# A nanobody against a DUF4286 family protein

The target, a DUF4286 family protein from Steroidobacteraceae: MSEQKYFYIVLSNAAEGCDDEFNDWYTNQHVVDVLKVDGVIAAQRFRLAPEQRRDPPFPYRYLTIYEVMAGAARHVMDTLRRDSGSLVMPVSDTFQRDHIALVFDPITPRRVASDVRGAA

The starting nanobody: DVQLVESGGGLVQPGGSLRLSCAASGRTVSTLSMGWFRQAPGKEREFVVAILRNGMTLDAVSLEGRFTISRDNAKNTVYLQINSLRPEDTAVYYCASADLSGPGGIKEPDGYDYWGQGTLVTVSS

Co-folded model of the target and the binder:
């Protein structure tokens, strides 16, 4: 049996004109620091794609998704609050204050298109 | 070339509230990261709360959200609001500033370039 994982998502923006510095810190330092926290399984960063279903405005240009062991979610969240801004997890002031950080549990298995296309 | 002057300390009763001020000169507070630290007798200087240039705030988890920082750019001042005061909050409170251009240890005293002389808060037992 495997432990179910949660998904911790962060929708964010860089400070005006600071995307290069923000992305460098986030990709090369912050994600690495978060991955070192016990219970964090994986991380991936994304940028808002040009192809959207709806018209602008779009309030966030960046997304990070972390996979977290469900049994460790409280520990991970507490650790992030404790360590953010310390030497082990420095915070860049290019990371805008207005961001969304939420944890989700999956309510379905992961489904793939081949599962339904192959169902005859 | 940044000078910081804390004020507002004094004797307070447990459960009370207090607001400390840190008046800055030499630089505009909005161009600096600003932090509050405290030092009780015989203990090391301890991080309390900070505000980054972008307005984001960080606090010490052990203080249970009782400490809030704010910034008044017009008065070039940052404030520390202390609620639900306890005798263990008795300490000298220091304001500090840093000209951080990138990621740094904002919760660490070594991350700050300029310090005030401190203001004493005494919470009666």
């Amino acid at each position: 049996m495997s432990e179910q994982k949660y998904f911790y998502i962060v929708l964010s923006n860089a400070a005006e004109g600071c995307d290069d510095e923000f992305n460098d810190w986030y990709t090369n330092q912050h994600v690495v620091d978060v991955l070192k926290v016990d219970g964090v399984i994986a991380a991936q960063r994304f940028r808002l794609a040009p192809e959207q279903r709806r018209d602008p405005p779009f309030p966030y240009r960046y997304l990070t998704i972390y996979e977290v062991m469900a049994g460790a979610a409280r520990h991970v969240m507490d650790t992030l609050r404790r360590d953010s801004g310390s030497l082990v997890m420095p915070v860049s002031d290019t990371f805008q204050r207005d961001h969304i950080a939420l944890v989700f549990d999956p309510i379905t298995p992961r489904r793939v298109a081949s599962d339904v296309r192959g169902a005859a | 070339d940044v000078q910081l002057v804390e004020s507002g300390g004094g004797l307070v009763q447990p459960g009370g509230s207090l607001r400390l001020s840190c008046a800055a000169s030499g630089r505009t507070v909005s161009t600096l990261s600003m932090g509050w630290f405290r030092q009780a007798p015989g203990k090391e200087r301890e991080f309390v709360v900070a505000i980054l240039r972008n307005g984001m705030t960080l606090d010490a988890v052990s203080l249970e959200g009782r400490f809030t920082i704010s910034r008044d750019n017009a008065k070039n001042t940052v404030y520390l609001q202390i609620n639900s005061l306890r005798p263990e909050d008795t300490a000298v409170y220091y304001c500090a500033s840093a000209d951080l251009s990138g990621p740094g240890g904002i919760k660490e005293p070594d991350g700050y370039d300029y310090w005030g002389q401190g203001t004493l808060v005494t919470v009666s037992s």

The site combines helical target residues W25, R81 and R82 with loop residues between target S84 and R97. The nanobody meets it mainly through its CDR2 and CDR3 loops. Numbering is sequential along each chain and follows no antibody scheme. Residues belong to the binder unless marked as the target's.

All structures and changes in binding here are computed, and none is measured. Each trial makes one mutation in the best design so far, and only improvements carry forward.

## CDR2 side chains

Q: D59 forms a salt bridge with target R81. Assuming the D59→P variant were built, would it be predicted to beat the starting design at binding?

A: Probably not; it would fall short, and it has no reliable modelled pose. Proline removes the negative charge and restricts the backbone, and either could explain the loss.

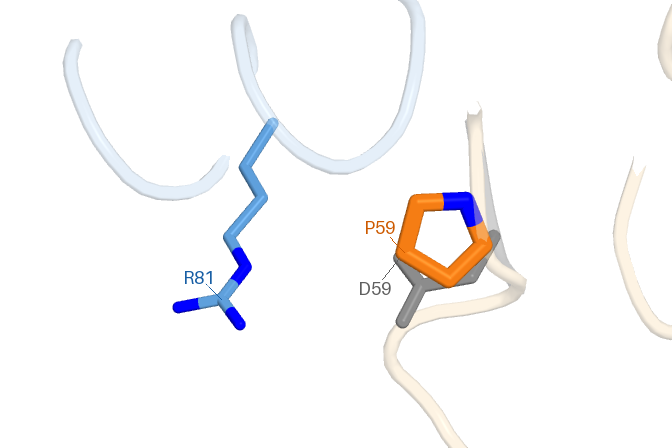
D59→P beside target R81, with the old side chain gray, the new one orange and target residues blue. In every panel, a dashed line is a polar contact in that particular model; only those that persist from model to model count as bonds in the text.

Q: R53 pairs its positive charge with target D93. True or false: R53→S is predicted to outperform the starting design.

A: False, it is expected to underperform. Its placement on the target becomes uncertain, probably because short, neutral serine cannot replace the salt bridge.

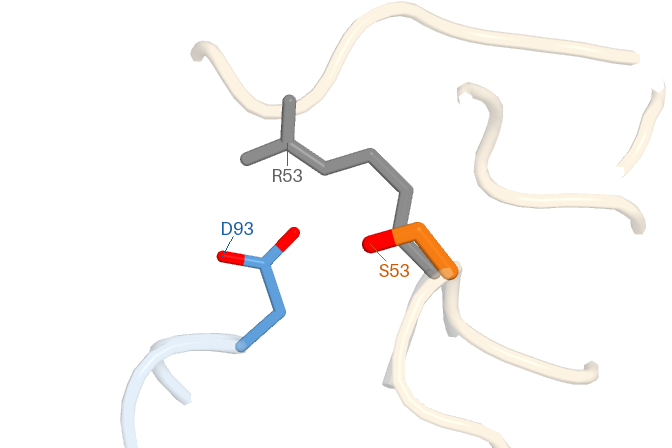
R53→S laid onto the earlier pose, with target D93.

Q: M56 rests against target F95. Could you tell me whether M56→E loses or gains predicted affinity relative to the starting design?

A: It loses predicted affinity, and no dependable complex emerges. Flexible, nonpolar methionine suits an aromatic neighbor, whereas glutamate likely pays a price for shedding water there.

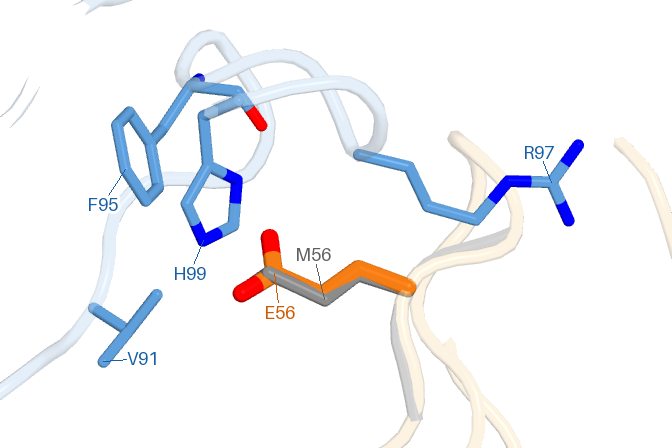
M56→E laid onto the earlier pose, with target V91, F95, R97 and H99.

## CDR3 along target G85 and L87

Q: E108 lies against target L87. Assuming the E108→D variant were built, would it be expected to bind better than the starting design?

A: Probably not; it would fall short, with its docking in doubt. The charge is unchanged, which suggests that glutamate's extra methylene matters, perhaps for reaching the leucine.

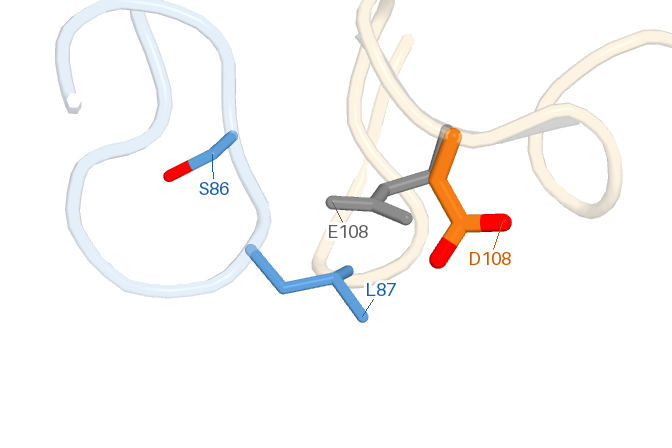
E108→D laid onto the earlier pose, with target S86 and L87.

Q: I106 presses against target G85, and their backbones share a hydrogen bond. True or false: I106→N is predicted to outperform the starting design.

A: False, the two roughly tie in prediction, so isoleucine stays. Asparagine keeps the hydrogen bond but gives up the packing. K107 also stops packing against target S84, while M56 gains contact with target R97. The backbone bond may matter more here than the side chain.

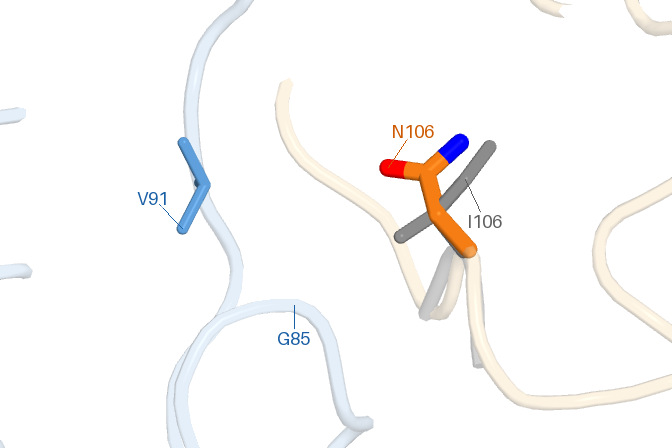
I106→N with target G85 and V91.

## CDR2 against the target's loops

Q: N54 hydrogen-bonds to the backbone of target F95. Does N54→Q lose or gain predicted affinity relative to the starting design?

A: It gains predicted affinity and becomes the best design so far. Q54 contacts target A15, although the original hydrogen bond disappears, as does one between the G55 backbone and target R97. Glutamine carries the same amide on a longer arm, and the added reach may outweigh those losses.

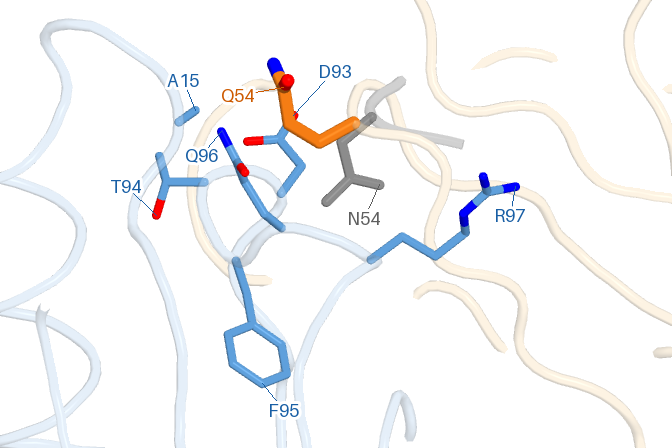
N54→Q with target A15 and D93 through R97.

Q: L58 only grazes target S84 and G85. Assuming L58→I were added to the Q54 design, would predicted binding improve?

A: Probably not; it would fall far short, with no convincing bound arrangement. Such faint contacts do not explain the drop. Isoleucine branches closer to the backbone and may disturb the local shape.

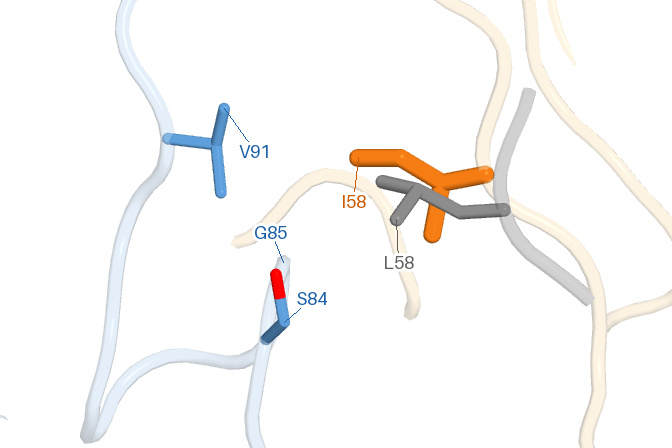
L58→I with target S84, G85 and V91.

## Around target S84 to L87

Q: G105 lightly brushes target G85, S86 and L87. True or false: G105→S is predicted to outperform the best design so far.

A: True, it is expected to do so by a wide margin, and S105 is carried forward with Q54. Serine settles against target L87. Elsewhere, L52 gains packing with target V91 and Q54 with target F95 and Q96, while P103 loses it with target S92. A small side chain plausibly fills a gap and helps seat both binder loops.

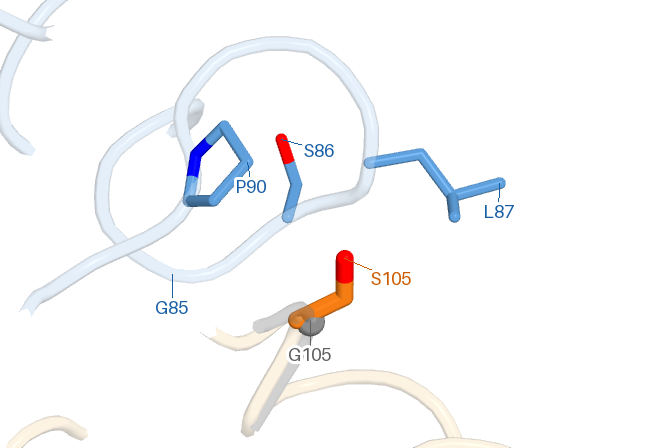
G105→S with target G85, S86, L87 and P90.

Q: E108 still leans on target L87. Could you tell me whether E108→G loses or gains predicted affinity relative to the design with Q54 and S105?

A: It loses a great deal of predicted affinity and cannot be placed reliably. Both glycine and aspartate shorten this residue, so the two results point to a need for glutamate's reach.

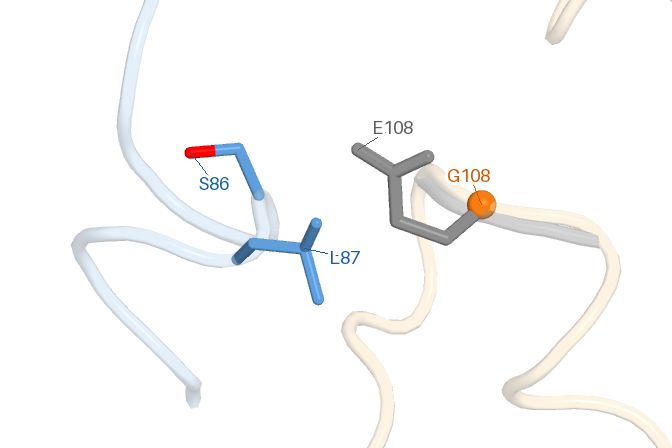
E108→G laid onto the earlier pose, with target S86 and L87.

Q: L58 now sits against target S84. Assuming the L58→P variant were built, would it be predicted to beat the best design so far?

A: Probably not; it would fall far short, and its binding position is unresolved. Proline may distort the backbone. Since even isoleucine fares badly, leucine's particular shape seems to matter.

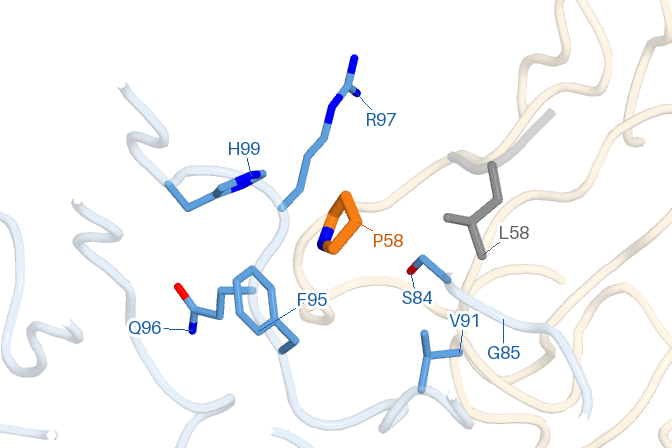
L58→P laid onto the earlier pose, with target residues including S84, G85, V91 and F95.

## CDR3 glycines near target E21 and V91

Q: G102 makes only glancing contact with target E21 and V91. True or false: G102→I is predicted to outperform the best design so far.

A: False, it is expected to underperform. Isoleucine finds no lasting partner, and neighboring P103 trades contact with target Q29 for target S92. A side chain branched near the backbone may shift the loop while adding nothing of its own.

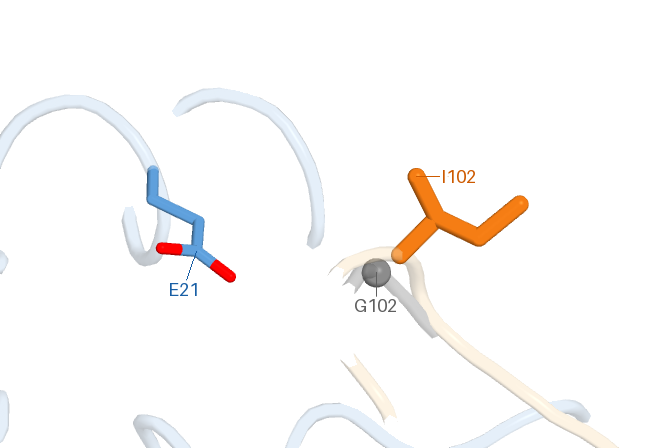
G102→I with target E21.

Q: The backbone of G104 hydrogen-bonds to that of target V91. Does G104→W lose or gain predicted affinity relative to the best design so far?

A: It loses heavily in predicted affinity, although that bond survives. The G102 backbone gains a hydrogen bond to target E21, and S105 packs against target S86 and bonds to its backbone. However, Q54 loses its packing with target F95 and Q96, as does L100 with target D93. Making room for tryptophan probably moves the binder away from contacts worth more than the new ones.

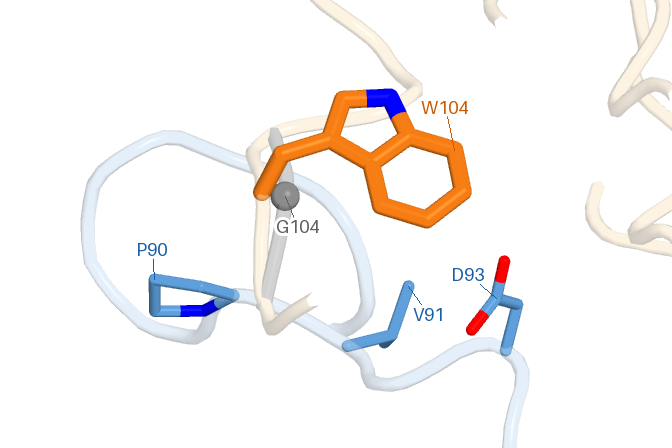
G104→W with target P90, V91 and D93.

Q: G102 skims target E21 and V91. Assuming the G102→R variant were built, would it be predicted to beat the best design so far?

A: Probably not; they would be about even, so glycine stays. Despite their opposite charges, arginine only brushes target E21 and forms no salt bridge. Its tolerance suggests that isoleucine's problem is shape or nonpolar character more than size.

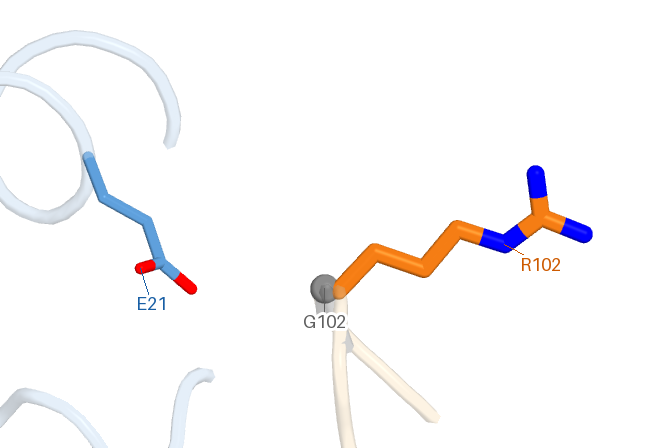
G102→R with target E21.

Q: G104 holds target V91 through a hydrogen bond between backbones. True or false: G104→P is predicted to outperform the best design so far.

A: False, it is expected to underperform badly, with no trustworthy pose. Proline has no backbone NH to donate and cannot adopt many of glycine's conformations. Taken with tryptophan, it suggests that this position needs to be small and flexible.

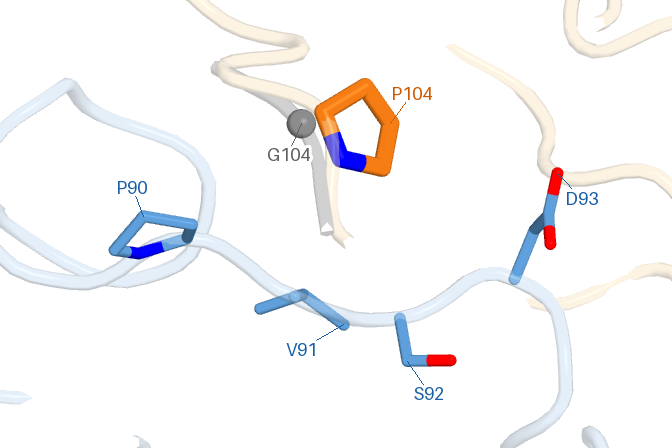
G104→P with target P90, V91, S92 and D93.

## Across CDR2 and CDR3

Q: G55 is in marginal contact with target R97. Could you tell me whether G55→R loses or gains predicted affinity relative to the best design so far?

A: It suffers a large loss of predicted affinity, and the complex is poorly defined. Repulsion between the two arginines is one plausible cause. The loop may also need glycine to turn.

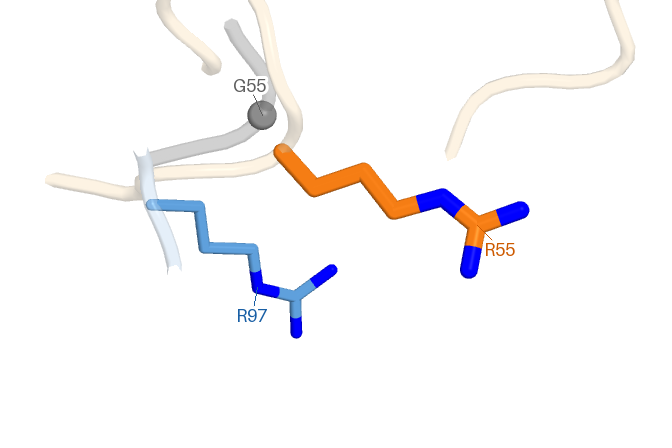
G55→R laid onto the earlier pose, with target R97.

Q: S105 nestles against target L87. Assuming the S105→D variant were built, would it be expected to beat the best design so far?

A: Probably not; it would fall far short, without a clear binding mode. Aspartate likely puts a poorly hydrated charge beside the leucine. Serine seems to offer the contact that glycine lacks without that cost.

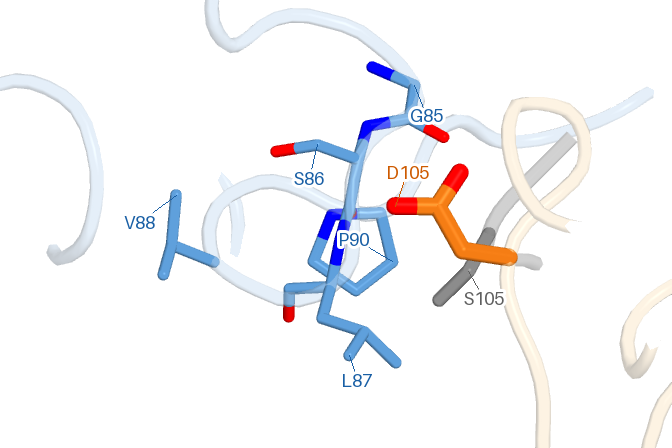
S105→D laid onto the earlier pose, with target G85 through V88 and P90.

Q: D99 has no persistent contact with the target. True or false: D99→S is predicted to outperform the best design so far.

A: True, it is expected to bind better, and the mutation is kept. Serine has no regular target partner either, but Q54 gains contact with target T94. The effect appears indirect, perhaps through loop shape or reduced negative charge, and the contacts do not settle the cause.

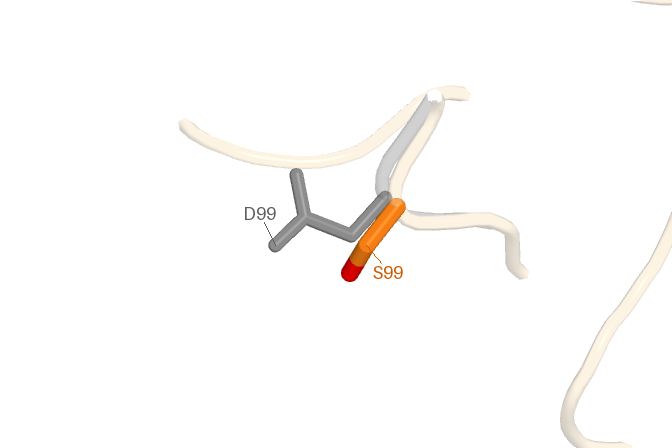
D99→S, with no target residue close enough to be drawn.

## The whole interface

The best design overall carries N54→Q, G105→S and D99→S. It is predicted to bind far better than the starting nanobody, and its interface is modelled with confidence.

Its sequence: DVQLVESGGGLVQPGGSLRLSCAASGRTVSTLSMGWFRQAPGKEREFVVAILRQGMTLDAVSLEGRFTISRDNAKNTVYLQINSLRPEDTAVYYCASASLSGPGSIKEPDGYDYWGQGTLVTVSS

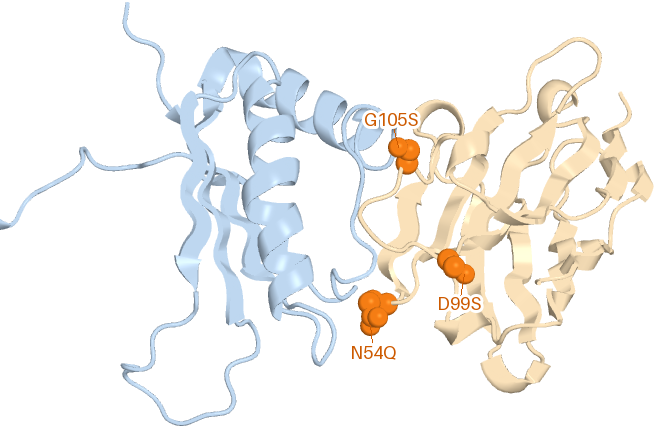
The final complex, with the target pale blue, the binder pale orange and the side chains that differ from the start as orange spheres.

In CDR2, the predictions favor complementary charges, with R53 facing target D93 and D59 facing target R81. They also favor nonpolar M56 against target F95, leucine at 58, and the longer amide of Q54 reaching target A15 and T94 through Q96.

In CDR3, they favor glycine at 104 for its backbone bond to target V91, with small, neutral S105 and long E108 against target L87. Serine is preferred to aspartate at 99. P103 meets target W25, Q29 and P90, and K107 bonds to the backbone of target R81, R82, S84 and G85, though no trial tests either residue. Asparagine at 106 and arginine at 102 are tolerated without benefit.

The predictions argue against removing either salt bridge, shortening E108, or placing acids at 56 and 105 beside nonpolar target residues. They also disfavor arginine at 55, isoleucine at 58 or 102, tryptophan at 104, and proline at 58, 59 or 104. What they favor is modest, neutral substitution that leaves the salt bridges and CDR3 backbone bonds in place.